# Fitting a nanobody to a DUF1993 protein

How do you grip a surface that is oily in one place and charged right beside it? That is the problem posed by our target, a DUF1993 domain-containing protein from Phenylobacterium sp. Its site combines helices bearing nonpolar side chains with loops rich in acidic ones. A binder must cover the former without stripping water from charges it cannot pair.

Here is the target: MNPLSFQAMVVINFSKQWPARVAGLEVPESIDETLDLAGYKAEIAKAKDWLAGLTAEKLAGREDVPVTFNLGMMEPTLPGQTWLTGFSTTNVYFHLSIAYAILRARGVPLGKPDMFAGGL

And here is our starting nanobody: QVQLAESGGGLVQPGGSLRLSCSASGGTSSLSSMGWYRQAPGKQRELVASIYLKGDGRTNYADSVKGRFTISRDNVEKRVYLEMNNLKPEDTAVYYCNAQSIYRPYWGQGTQVTVSS

Every structure and outcome you will meet is computed, and no binding has been measured. Residues are numbered sequentially along each chain, without an antibody scheme. We compare each mutant with the parent, the best design so far, which stays in place unless I say otherwise.

## 1. S32L+I102Y

The binder's Ser32, in CDR1, grazes target Asn70, Leu71 and Gly72, while Ile102, in CDR3, rests against Phe69 and Leu71. There is reason to expect that S32L+I102Y makes binding much weaker. No reliable complex emerges. Both side chains grow beside the same target loop, so crowding is possible, but we cannot blame either alone.

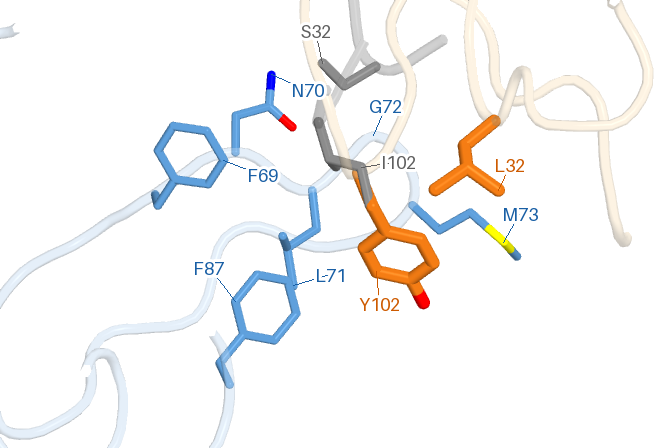
S32L+I102Y near target Phe69, Asn70 and Leu71, with old side chains gray, new ones orange and target residues blue. The close-ups each come from a single predicted structure, whose polar contacts are dashed; the text goes by what most predictions agree on, which may be fewer bonds.

## 2. Y106A

The binder's Tyr106, in CDR3, lies against target Glu33 and hydrogen-bonds to it. Note that Y106A sharply weakens predicted affinity. The model cannot place this mutant with confidence. Alanine has neither ring nor hydroxyl, and losing either could matter.

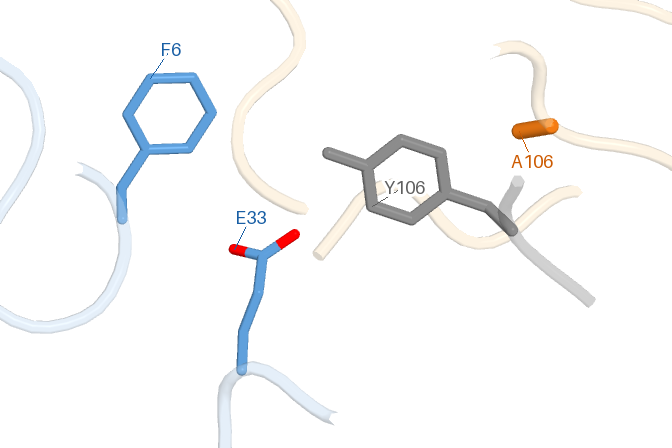
Y106A with target Phe6 and Glu33.

## 3. I102L

Now we change only the branching of binder Ile102, the partner of target Phe69 and Leu71. In the I102L variant, the modelled bond with the target is far weaker than in the parent. Its placement is uncertain. Since leucine is about as large and oily as isoleucine, shape probably matters here.

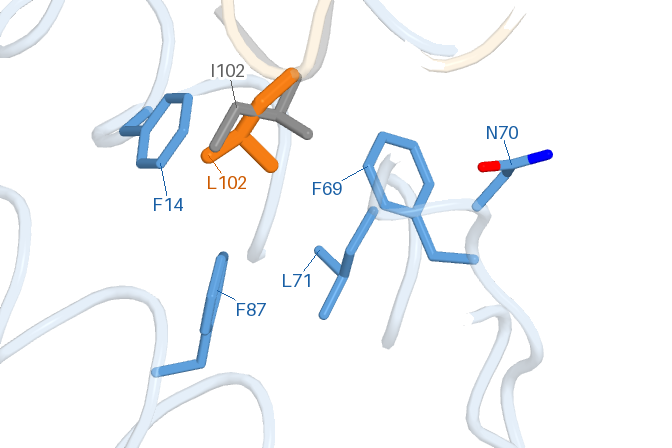
I102L near target Phe69, Leu71 and Phe87.

## 4. R104K

The binder's Arg104, in CDR3, leans on target Met9 and forms salt bridges with Asp32 and Glu33. Once R104K is introduced, the predicted interaction weakens. Lysine keeps Met9 and Glu33 but loses Asp32. Arginine's broad, forked tip likely spans neighboring acids better than lysine's compact amine.

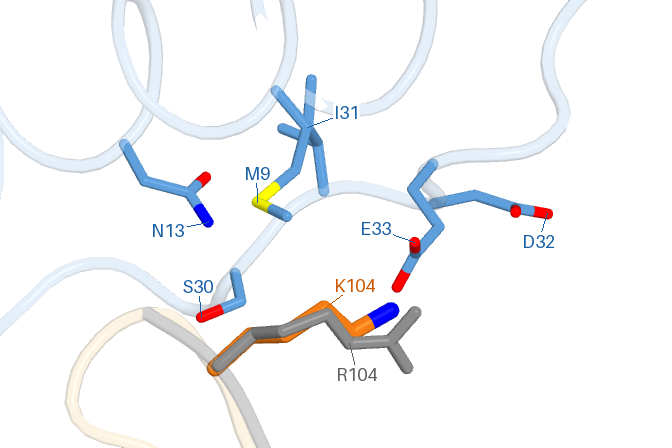
R104K with target Met9, Asp32 and Glu33.

## 5. S32L+P105T

Binder Ser32 skims the target's Asn70–Gly72 stretch, and Pro105, in CDR3, only brushes target Ser30. If S32L+P105T is engineered in, the target is expected to find this binder an essentially unchanged partner.

Leu32 now presses on that stretch, and Thr105 makes a backbone hydrogen bond to Ser30. However, binder Lys54 leaves target Gly72 and Met73, and Ile102 leaves Phe69. Gains and losses may cancel.

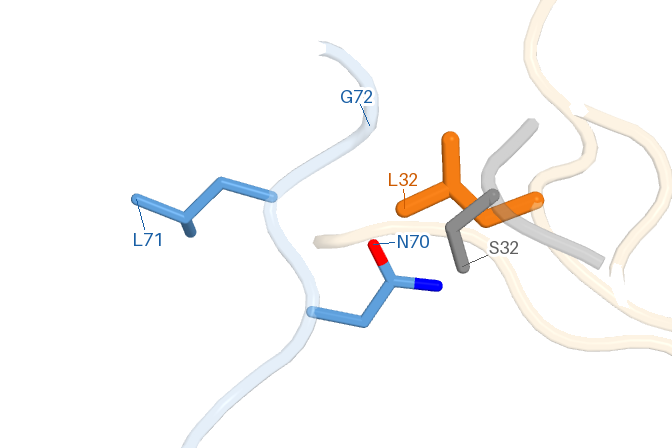
S32L beside target Asn70, Leu71 and Gly72.

## 6. I102Y+P105T

Again, binder Ile102 sits on target Phe69 and Leu71, and Pro105 lightly meets Ser30. There is reason to expect that I102Y+P105T makes binding stronger. This mutant becomes the parent.

The nanobody shifts. Tyr102 nestles against target Phe14, Leu71 and Phe87. Thr105 hydrogen-bonds to Arg21, touches Val27 and pairs its backbone with that of Ser30. The binder's framework Arg45 gains a salt bridge to Glu26, and Arg104 and Tyr106 reach Ser30. In exchange, Arg104 gives up Asp32, and Lys54 gives up Gly72 and Met73.

An aromatic ring suits that nonpolar cluster, and replacing proline supplies a backbone NH. Each mutation has already appeared alongside S32L without a predicted gain, but neither has been tested alone, so we credit the pair.

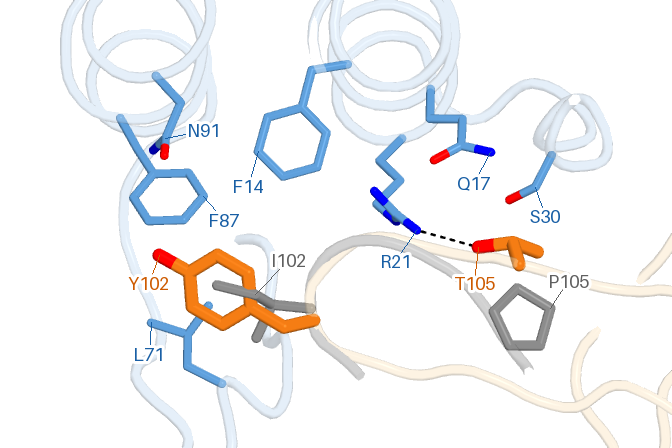
I102Y+P105T among target Phe14, Arg21, Ser30, Leu71 and Phe87.

## 7. T105S

Binder Thr105 engages target Arg21, Val27 and Ser30, and serine differs by just a methyl group. Note that T105S greatly lowers computed affinity.

The backbone bonds to Ser30 survive, but the Arg21 and Val27 contacts vanish. So do hydrogen bonds from binder Tyr52 to Glu75 and from Trp107 to Glu29. The methyl probably both provides packing and orients the hydroxyl.

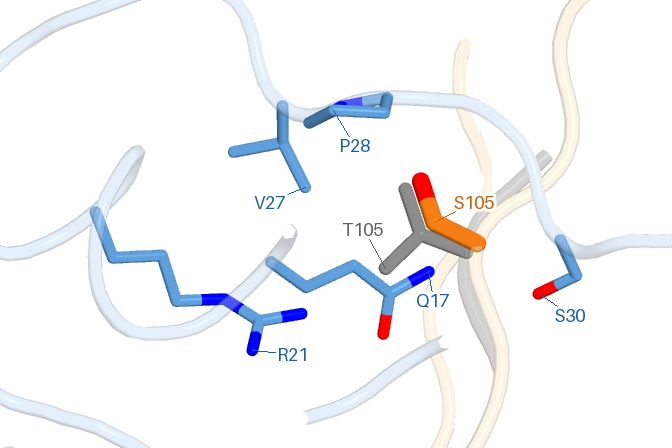
T105S with target Arg21, Val27 and Ser30.

## 8. S32F+S101R

Binder Ser32 just reaches target Asn70, and Ser101, in CDR3, hardly meets Phe69. In the S32F+S101R variant, the predicted bond with the target is much weaker than in the parent. No trustworthy arrangement appears. Either bulky replacement might lack room, and we cannot separate their effects.

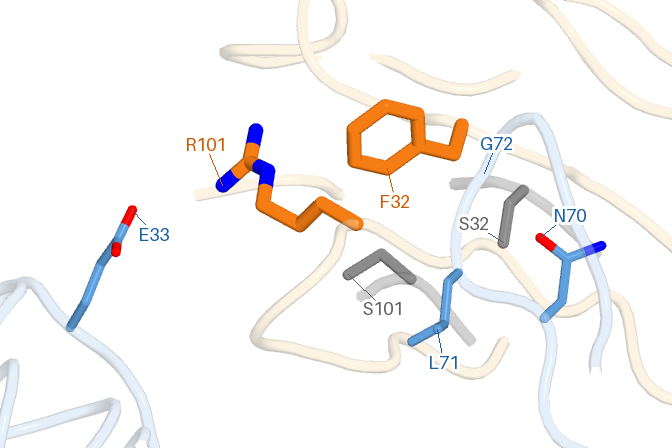
S32F+S101R near target Glu33, Asn70 and Leu71.

## 9. R58L+Y102N

The binder's Arg58, in CDR2, forms a salt bridge with target Glu75, while Tyr102 lies among Phe14, Leu71 and Phe87. Once R58L+Y102N is introduced, the modelled interaction weakens drastically. The docking becomes unreliable. We remove a charge partner and put a small polar amide into an oily setting, and either could be costly.

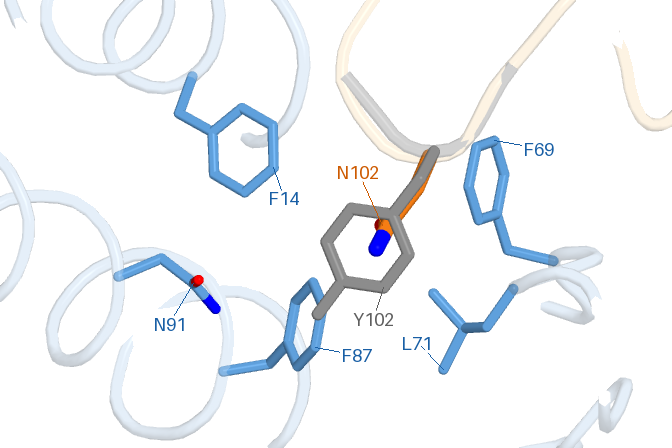
Y102N near target Phe14, Leu71 and Phe87.

## 10. S101P

Binder Ser101 has only its faint contact with target Phe69. If S101P is engineered in, the target is predicted to find this binder a far looser partner. The model settles on no convincing complex. Such a faint contact hardly explains this; perhaps proline's constrained backbone distorts CDR3.

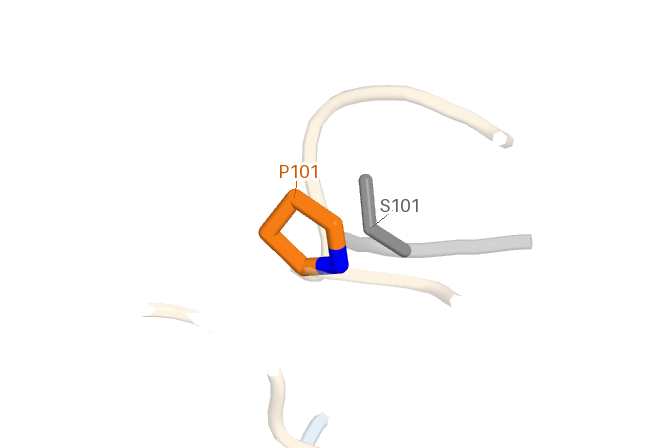
S101P, with no target residue close enough to be drawn.

## 11. Y103L

The binder's Tyr103, in CDR3, covers target Phe6, Met9, Val10 and Phe14 and makes a backbone hydrogen bond to Asn13. There is reason to expect that Y103L makes binding much weaker. The binder's position becomes doubtful. Leucine is hydrophobic, but it probably cannot cover this helical patch as a broad ring does.

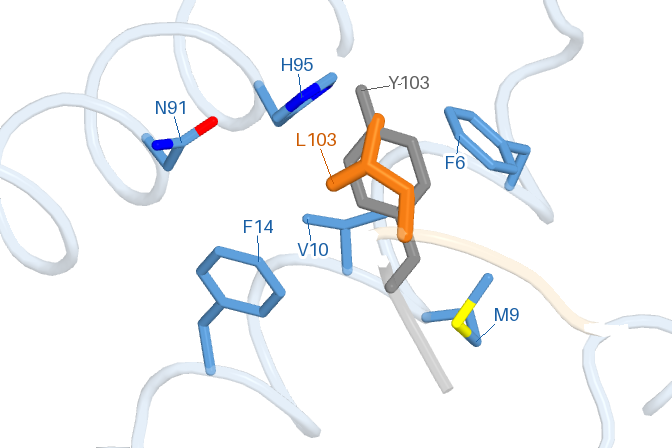
Y103L with target Phe6, Met9, Val10 and Phe14.

## 12. T105L

We return to binder Thr105 and its partners, target Arg21, Val27 and Ser30. Note that T105L severely reduces predicted affinity. We get no dependable structure of the complex. Leucine adds bulk and lacks a hydroxyl. Taken with serine, this suggests that the position needs threonine's compact combination of methyl and hydroxyl.

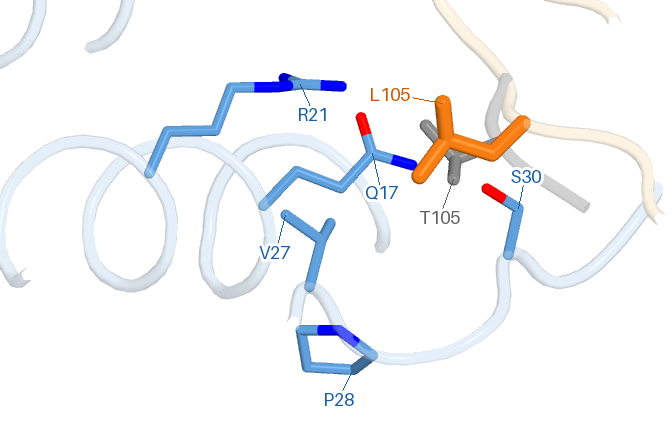
T105L with target Arg21, Val27 and Ser30.

## 13. Q100D

The binder's Gln100, in CDR3, hydrogen-bonds to target Arg21. In the Q100D variant, the computed bond with the target is stronger than in the parent, and we carry it forward.

You might suppose that aspartate forms a salt bridge with Arg21, but none appears. Asp100 drops that contact and rests against Phe69. The contacts do not explain the gain.

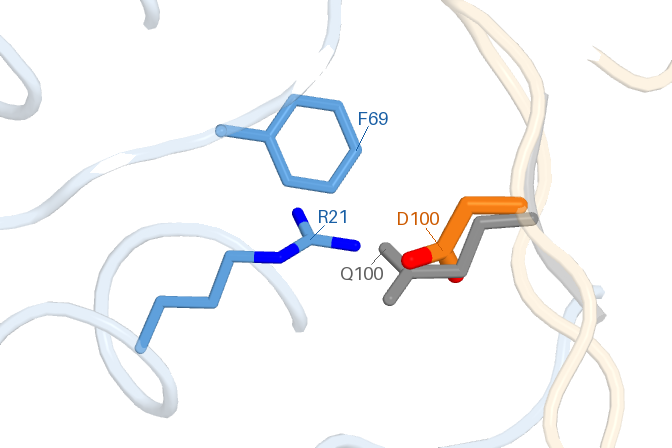
Q100D with target Arg21 and Phe69.

## 14. Y52R

Binder Tyr52, in CDR2, now lies against target Asn70. Once Y52R is introduced, the predicted interaction strengthens, giving us a new parent.

Arg52 takes over the salt bridge to target Glu75 from binder Arg58, and Ser32 gains a backbone hydrogen bond to Asn70. Position 52 may offer a better approach to the acid, while letting CDR1 settle against the target.

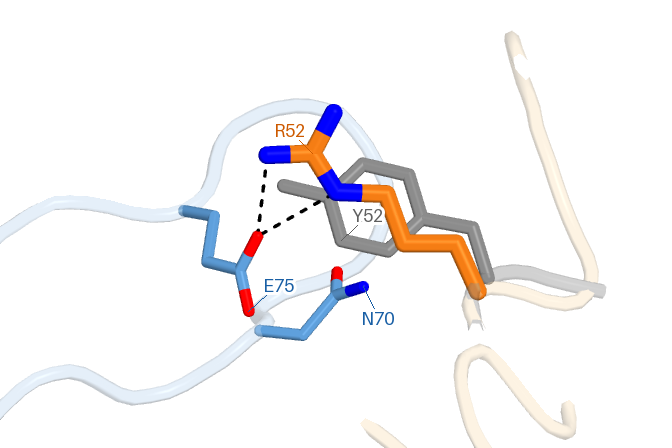
Y52R with target Asn70 and Glu75.

## 15. S33P+Y103I

Binder Ser33, in CDR1, grazes target Asn70, while Tyr103 contacts Phe6, Val10, Phe14 and Asn13. If S33P+Y103I is engineered in, the target is expected to find this binder a much looser partner. No binding mode is credible. Losing the ring would fit what we see with Y103L, though proline could also disturb CDR1.

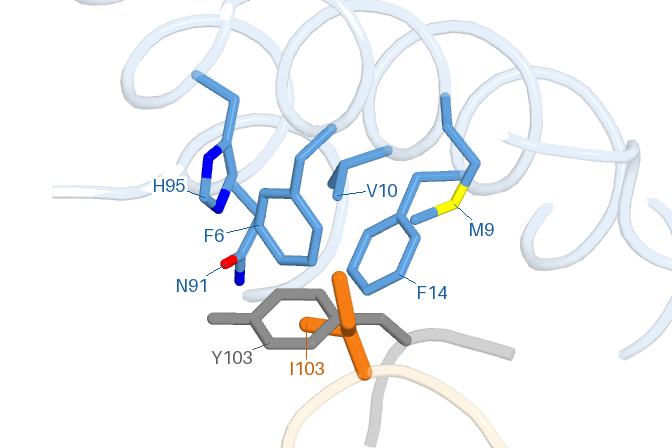
Y103I near target Phe6, Val10 and Phe14.

## 16. S33T

Here binder Ser33, at the fringe of target Asn70, changes alone. There is reason to expect that S33T makes binding neither appreciably stronger nor weaker. Thr33 hydrogen-bonds to Asn70, but binder Ser32 loses its backbone bond to that residue, apparently an even trade. We keep serine.

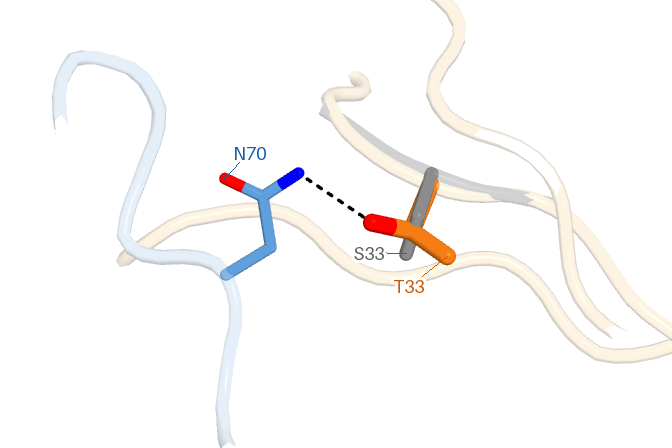
S33T beside target Asn70.

## What this target wants

Our best design carries Y52R+Q100D+I102Y+P105T. Its interface is modelled with confidence, and it is predicted to bind far better than the starting nanobody.

Its sequence is: QVQLAESGGGLVQPGGSLRLSCSASGGTSSLSSMGWYRQAPGKQRELVASIRLKGDGRTNYADSVKGRFTISRDNVEKRVYLEMNNLKPEDTAVYYCNADSYYRTYWGQGTQVTVSS

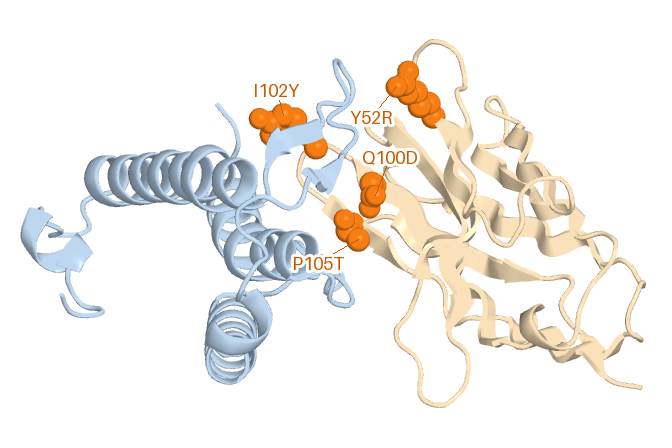
The whole final complex, with the target pale blue, the binder pale orange and the side chains that differ from the start as orange spheres.

The predictions favor an interface carried by CDR3, with an aromatic core. Binder Tyr103 covers target Phe6, Val10 and Phe14, and Tyr102, adopted together with Thr105, meets Phe14, Leu71 and Phe87. Position 105 prefers threonine, which hydrogen-bonds to Arg21 and pairs backbones with Ser30. Tyr106 and framework Trp107 lie along the same target loop, at Glu29. Aspartate is preferred to glutamine at 100, for unclear reasons.

Around that core, the models favor arginines facing the target's acids: binder Arg104 with Glu33, Arg52 with Glu75 and framework Arg45 with Glu26. Serine suffices at binder positions 32 and 33, beside target Asn70.

They argue against an aliphatic side chain at binder position 103, serine or leucine at 105, and proline at 101. In the starting design, they also disfavor leucine at 102, lysine at 104 and alanine at 106. Even conservative swaps deserve caution, because this site appears to read shape as closely as it reads charge.